# Substitutions in an antibody Fv against a DUF4237 protein

The target is a DUF4237 domain-containing protein from an unclassified Corynebacterium, possibly just one domain of it. Its site spans strands and loops, mixing hydrophobic side chains with charges of both signs.

Target sequence: MMKDLPEGKVLDRIGNLNGKFLGDAGDSFPMRSMHPDRPFEKYTKVVRTDKPLPDDIRVRFGEIAPAFEQPGGGTQYIFERITGIGKNGPEVELVSLQELIKLKIFRKVV

Starting Fv: VH: QVQLQQSGPGLVKPSGTLSLTCAVSGASSEDDEPRSWVRQSPGRGLEWIGGIYDDGTSYYSPSLKSRVTMSVDQPKNQFSLHLTSVTAADTAVYYCARPVNDIPYWGQGTLVTVSS VL: DIQLTQSPSSLSVSVGDRVTITCRASQAIGFRLAWYQQKPGKAPKLLLYAIYVRRSGVPSRFSGSGSGTDFTLTISSLQPEDFATYYCQHYKWRMFFGGGTKVEIK

Here is the predicted structure of the unmutated complex.
Amino acid sequence: MMKDLPEGKVLDRIGNLNGKFLGDAGDSFPMRSMHPDRPFEKYTKVVRTDKPLPDDIRVRFGEIAPAFEQPGGGTQYIFERITGIGKNGPEVELVSLQELIKLKIFRKVV
Amino acid sequence: QVQLQQSGPGLVKPSGTLSLTCAVSGASSEDDEPRSWVRQSPGRGLEWIGGIYDDGTSYYSPSLKSRVTMSVDQPKNQFSLHLTSVTAADTAVYYCARPVNDIPYWGQGTLVTVSS
Amino acid sequence: DIQLTQSPSSLSVSVGDRVTITCRASQAIGFRLAWYQQKPGKAPKLLLYAIYVRRSGVPSRFSGSGSGTDFTLTISSLQPEDFATYYCQHYKWRMFFGGGTKVEIK
């Protein structure tokens, strides 16, 4: 689904802001890179602003299946920037959460 | 630029302890991504040994957990593997690995031979 | 526990061939899927991460696709330097690896 996220959508990340993988706020730890029993040190919530995505940035999302002992499934989000057109389609790179905040596509919440 | 540099002896006697260290440059020592060790025996696939976080919390492969410990030296941005009671079956190339900004990075590999 | 099944386990191919390697996960794994190339005596080299994002310096003939549980690495026109073993990997709090696919000269 290549559509933009609605204003007010809350995403989060466990880890530093230079990372590229985002989740729905409050999704369980098995959807992320962390072991389910480990308390996390850095947690950032962000909210989608009303600023339209730049023409060269697109959002992608994908589902992660629930594990046997874990709550239901979750959604993972990435933002790609088109950096060029190759013979086999667009060249892309992933946009960090820090850059998305700098571009004012998201802002931090407490 | 992120670099993982491995060090440690390549020859270990049977029943001894295999010890390797991975030094990370170009990345923060404080993050929530696991620092991992992986090995590959001759002619075999890749096997995850375990991982450790910057606070020392560690998780090990069930098949190795009785013989493995890991440690982290956060000021030096280093993490280490210790595998005890080694046999010839532990002869392998050992790699450290970790994600940095969601991109997986690997060390250069260290062949460890268990032999008398 | 997540299992990654690669197919085929080996391929015998010629320069210029289109090569397709599949990786099937036992459950949906999101975007944390990487592809590696490994030559004898060398560390695995990251080709693609996040399913389809090429690492800097990786030729555009390497492409990735897939979602959910089914993922594909494609080499659009095989070159002599592409004979190697290829691995898929899911990376989260631990690492899960496919069994590998050896691409050999016919």

Structures and binding effects here are model predictions, so experiments might show otherwise. Numbering is sequential along each chain. Binder residues carry VH or VL, and unlabelled residues are the target's. Each mutant is made from and compared with the baseline, the best design so far.

## VH p.Asp55Glu and VL p.Tyr52Met

VH Asp55, in CDR-H2, forms a salt bridge with Arg38 near Glu41. VL Tyr52, in CDR-L2, hydrogen-bonds to Glu80 and rests against Val92. With both substitutions adopted, the binder is predicted to hold the target much more loosely. No reliable pose emerges. Methionine cannot replace the hydroxyl's bond, but either change could be responsible.

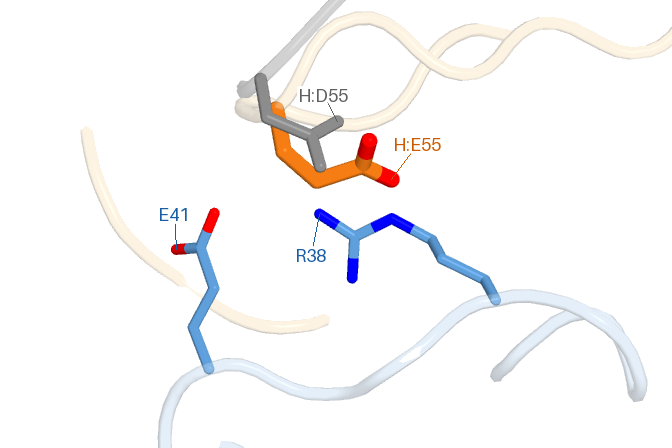
VH p.Asp55Glu is laid onto the earlier pose near Arg38 and Glu41, with the old side chain gray, the new orange and the target blue. Each close-up shows one of several predicted models, with close polar atoms joined by dashes; the discussion ignores those that don't recur across predictions.

## VH p.Asp32Glu and VH p.Asp55Asn

Both aspartates pair with Arg38. VH Asp32, in CDR-H1, also touches Gly15 and bonds to the backbone of Glu41 and Lys42. The mutant is expected to bind about as strongly, and the baseline stays. VH Glu32 keeps those backbone bonds, while VH Asn55 lies against Pro39. Both salt bridges disappear, suggesting that they are dispensable.

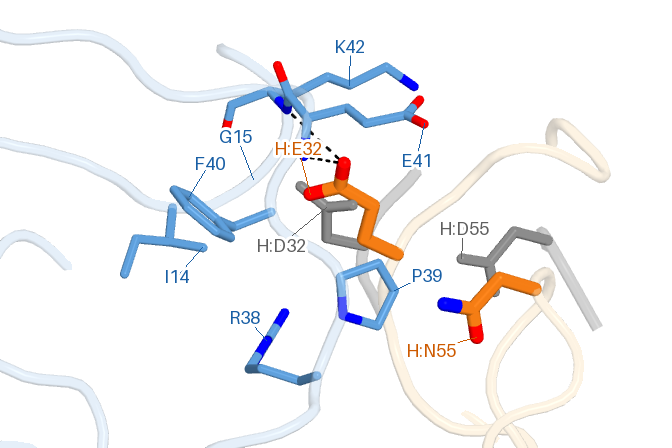
VH p.Asp32Glu and VH p.Asp55Asn are shown with the Arg38 to Lys42 stretch.

## VL p.Val53Thr

VL Val53, in CDR-L2, leans on Leu94. The substitution is predicted to be strongly unfavorable for binding, and the model cannot place the mutant with confidence. Threonine has nearly valine's shape, so the likely problem is a hydroxyl where a methyl suited a hydrophobic neighbor.

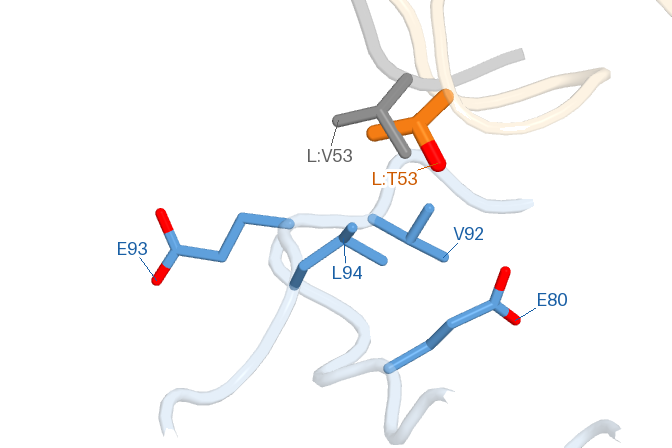
VL p.Val53Thr is shown with Val92 and Leu94.

## VL p.Lys92Asp

VL Lys92, in CDR-L3, sits against Ser33. The mutant's computed complex is much tighter, and it becomes the baseline. VL Asp92 only grazes Ser33. Elsewhere, VH Asp31 bonds to Asn16, VH Asp32 gains Phe40 and a backbone bond to Arg38, and VH Asp55 loses its salt bridge. Reversing the charge may suit the nearby target Arg32, although no direct pairing appears.

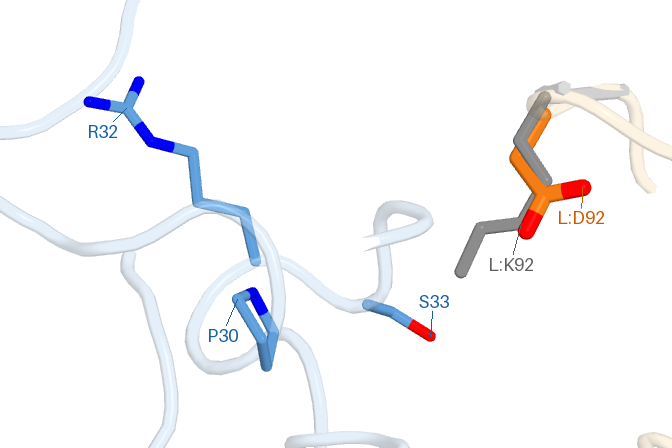
VL p.Lys92Asp is shown with the target's Pro30, Arg32 and Ser33.

## VH p.Tyr59Phe and VH p.Asn101Asp

VH Tyr59, in CDR-H2, contacts His35. VH Asn101, in CDR-H3, touches Asn18 and bonds through its backbone to Lys20. Against the baseline, the computed outcome is positive for binding, and both substitutions are carried forward. VH Phe59 keeps His35, and VH Asp101 keeps Asn18 without the Lys20 bond. An acid near Lys20 may help, but the contacts do not explain the gain or assign it to either change.

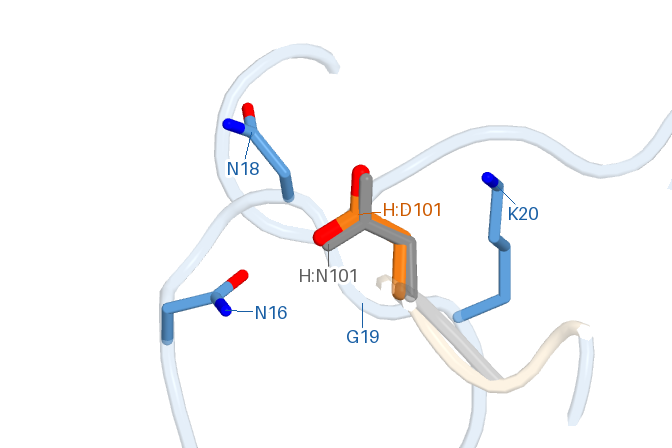
VH p.Asn101Asp is shown with Asn18 and Lys20.

## VL p.Tyr52Asp

VL Tyr52 bonds to Glu80 and covers Val92. Once aspartate is adopted, modelled binding is looser, so tyrosine stays. VL Asp52 gains a salt bridge with Arg60 but sits close to Glu80 and leaves Val92. Repulsion and lost packing probably outweigh the new ion pair.

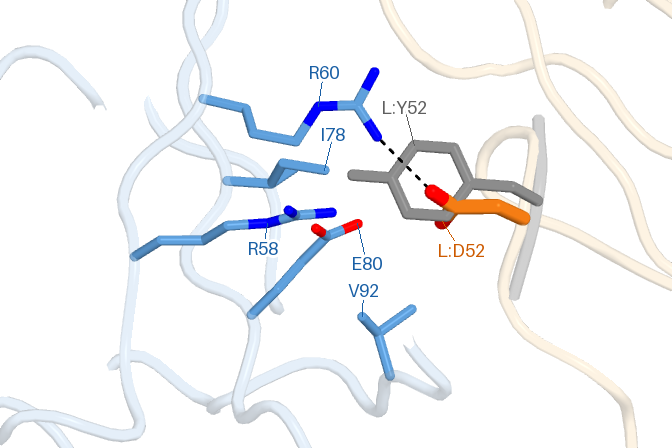
VL p.Tyr52Asp is shown with Arg60, Glu80 and Val92.

## VH p.Asp102Trp and VL p.Arg54Asn

VH Asp102, in CDR-H3, pairs with Arg13, bonds to the backbone of Lys20 and Phe21, and touches Phe21. VL Arg54, in CDR-L2, pairs with Glu91. The mutant is predicted to bind far less strongly and is dropped. VH Trp102 retains only the Phe21 packing, and VL Asn54 finds no lasting partner. The lost polar bonds are a plausible cause, though the two effects cannot be separated.

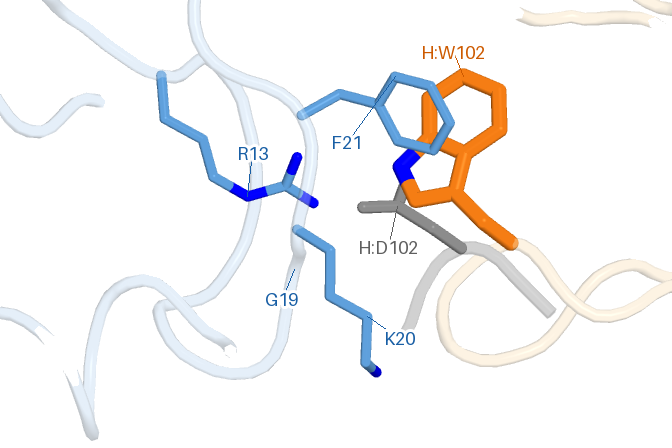
VH p.Asp102Trp is shown with Arg13, Lys20 and Phe21.

## VH p.Glu33Leu

VH Glu33, in CDR-H1, now only brushes Arg13 and Arg38. Leucine is computed to be unfavorable for binding. It scarcely reaches Arg38, and neighboring VH Asp32 trades its Phe40 and Glu41 contacts for Arg13 and Gly15. The acid may help position the loop in these basic surroundings.

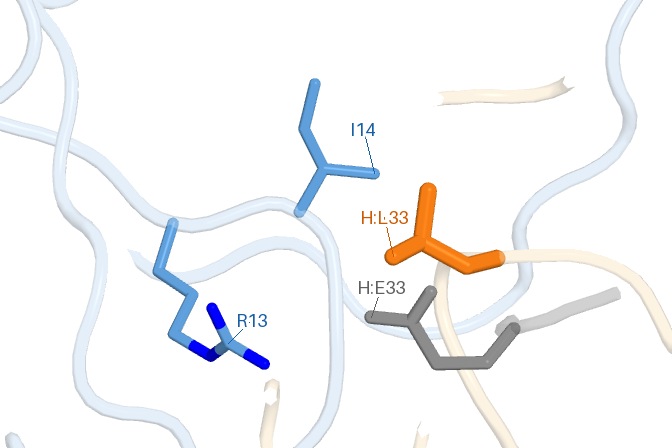
VH p.Glu33Leu is shown with Arg13 and Ile14.

## VL p.Phe31Tyr and VL p.Val53Ala

VL Phe31, in CDR-L1, nestles among Phe21, Arg60, Phe61, Gly62, Gln76 and Ile78, with a backbone bond to Gln76. VL Val53 touches Leu94. The mutant's predicted complex is much looser than the baseline's, and its pose is uncertain. Alanine shortens a position already sensitive to threonine, but the added hydroxyl on VL Tyr31 could also contribute.

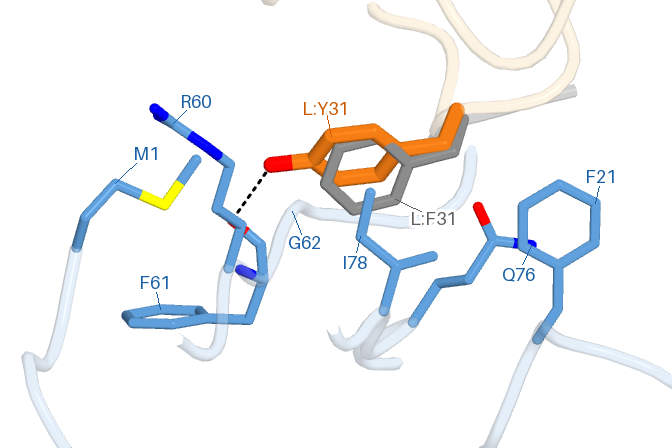
VL p.Phe31Tyr is shown with Phe21, Arg60, Gln76 and Ile78.

## VL p.Trp93Lys

VL Trp93, in CDR-L3, bonds to the Ser33 backbone and lies across Met34, His35 and Phe68. Relative to the baseline, the computed outcome is negative for binding. VL Lys93 makes no persistent contact, presumably because a flexible, charged chain cannot cover this patch as a broad ring does.

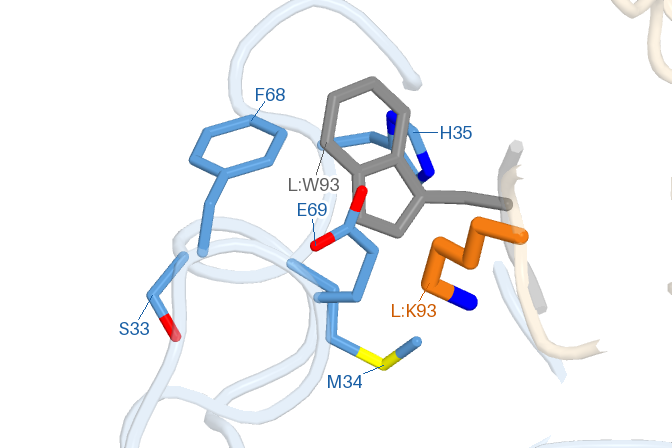
VL p.Trp93Lys is shown with Ser33, Met34, His35 and Phe68.

## VL p.Phe31Lys

VL Phe31 fills the pocket lined by Phe21, Arg60 and Ile78. With lysine adopted, the binder is expected to bind much more loosely. The model finds no dependable arrangement. Losing the ring while bringing a positive charge toward Arg60 is the likely cause.

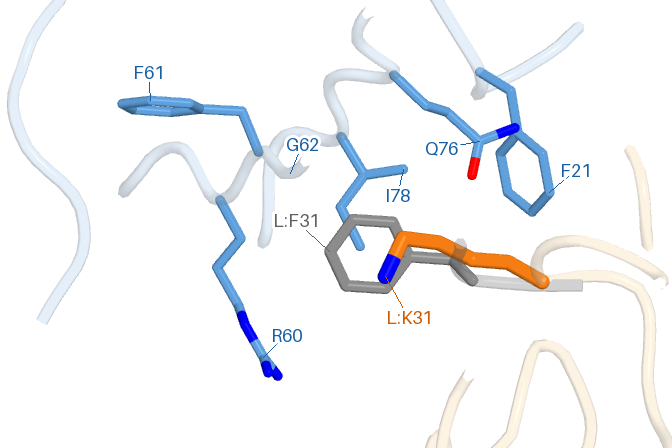
VL p.Phe31Lys is shown with Phe21, Arg60 and Ile78.

## VH p.Glu33Gln and VH p.Asp102Ser

VH Glu33 grazes Arg13 and Arg38, while VH Asp102 pairs with Arg13 and grips the backbone of Lys20 and Phe21. The mutant is predicted to bind far less strongly. VH Gln33 skims Ile14 and Arg38. VH Ser102 touches Lys20 and Phe21 but bonds only to the Lys20 backbone. Removing both acids near Arg13 probably hurts, though neither change is tested alone.

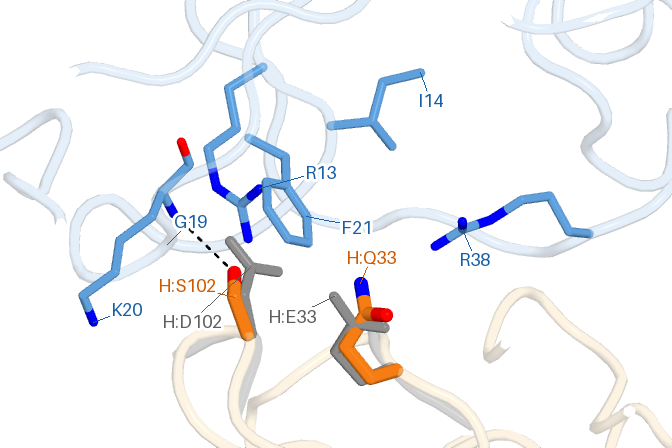
VH p.Glu33Gln and VH p.Asp102Ser are shown with Arg13, Lys20, Phe21 and Arg38.

## VH p.Glu33Phe

VH Glu33 lies at the edge of contact with Arg13 and Arg38. Phenylalanine is modelled as unfavorable for binding. The ring hardly meets Arg38, and VH Asp32 loses its Glu41 packing and Lys42 bond. As with leucine, a hydrophobic replacement seems to unsettle the neighboring residue.

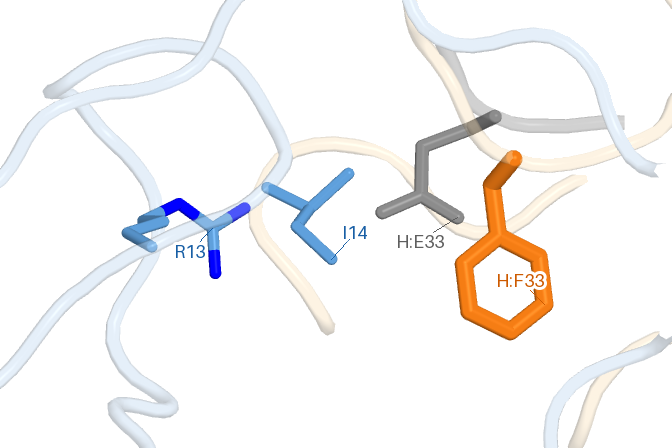
VH p.Glu33Phe is shown with Arg13 and Ile14.

## VL p.Phe31Tyr and VL p.Tyr91Phe

VL Phe31 occupies its pocket beside Phe21, which VL Tyr91 in CDR-L3 also touches. The predicted complex is looser than the baseline's. VL Tyr31 keeps most pocket contacts and bonds to the Phe61 backbone, whereas VL Phe91 nearly loses Phe21. Tyrosine can therefore fit the pocket, hinting that VL p.Val53Ala drove the earlier loss of pose. Either substitution could account for the present decline.

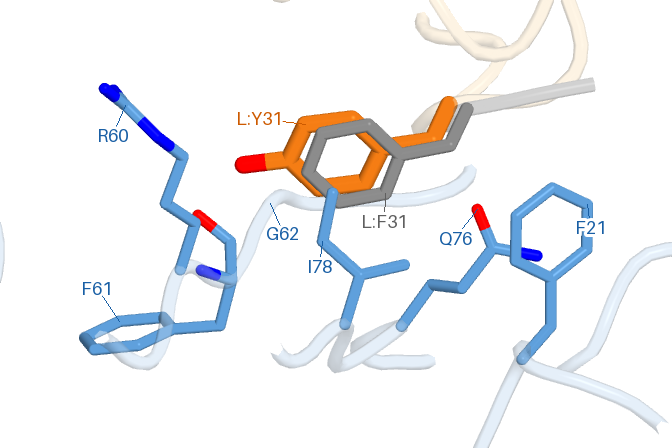
VL p.Phe31Tyr is shown with Phe21, Phe61, Gln76 and Ile78.

## VL p.Ala28Asp and VL p.Tyr91Val

VL Ala28, in CDR-L1, touches Glu63 and Ile64 and shares a backbone bond with Ala65. VL Tyr91 rests on Phe21. Against the baseline, the computed outcome is strongly negative for binding. VL Asp28 keeps the backbone bond and touches Ile64 and Ala65, but VL Val91 leaves Phe21 and only brushes Ser33. Lost aromatic packing, an acid near Glu63, or both may be responsible.

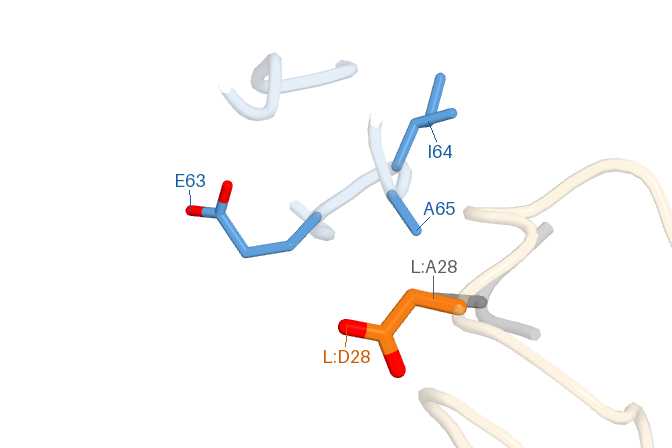
VL p.Ala28Asp is shown with Glu63, Ile64 and Ala65.

## VL p.Tyr49Lys

VL Tyr49, a framework residue, makes only glancing contact with Leu94. Once lysine is adopted, predicted binding is much looser. VL Lys49 has no stable target contact, and VH Tyr53 and VH Asp55 lose Pro39. So small a direct contact does not explain the drop; the ring may support the surrounding loops.

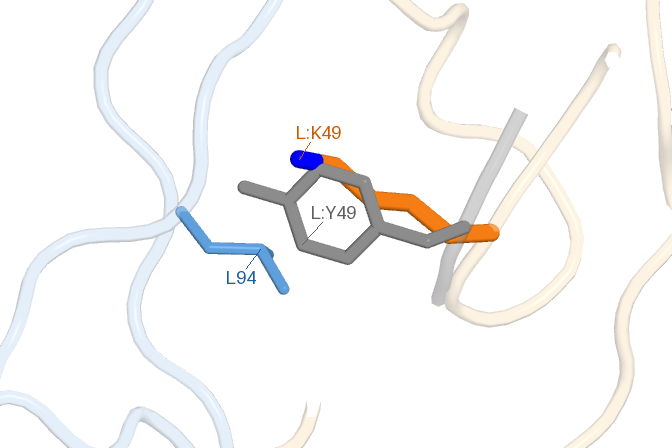
VL p.Tyr49Lys is shown with Leu94.

## The final design and the target's preferences

The best design carries VL p.Lys92Asp, VH p.Tyr59Phe and VH p.Asn101Asp. It is predicted to bind much more tightly than the start, with a confidently modelled interface.

Final Fv: VH: QVQLQQSGPGLVKPSGTLSLTCAVSGASSEDDEPRSWVRQSPGRGLEWIGGIYDDGTSFYSPSLKSRVTMSVDQPKNQFSLHLTSVTAADTAVYYCARPVDDIPYWGQGTLVTVSS VL: DIQLTQSPSSLSVSVGDRVTITCRASQAIGFRLAWYQQKPGKAPKLLLYAIYVRRSGVPSRFSGSGSGTDFTLTISSLQPEDFATYYCQHYDWRMFFGGGTKVEIK

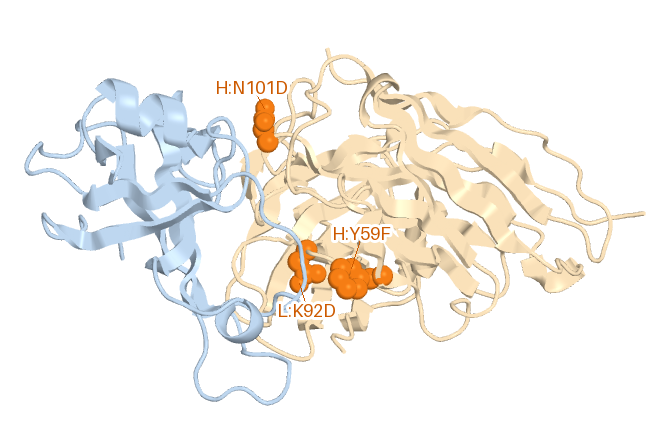
The final complex has the target in pale blue, the binder in pale orange and the changed side chains as orange spheres.

The predictions favor an aromatic and hydrophobic core from VL: Phe31 of VL in the pocket beside Phe21, VL Trp93 over Met34, His35 and Phe68, and VL Val53 against Leu94. VL Tyr52 suits the mixed Glu80 and Val92 surface, and VL Tyr49 is worth keeping despite its slight contact.

Around that core they favor acids, with aspartate at VL 92 and glutamate at VH 33. Evidence from paired substitutions also supports VH Asp102 facing Arg13, VL Arg54 facing Glu91, VL Tyr91 on Phe21, and VH Phe59 together with VH Asp101. Backbone bonds from VH Asp32 to the Arg38–Lys42 loop persist in the final design, while salt bridges to Arg38 appear optional.

The predictions argue against lysine in place of the VL aromatics tested, a hydroxyl at VL 53, an acid beside Glu80 and hydrophobic side chains at VH 33.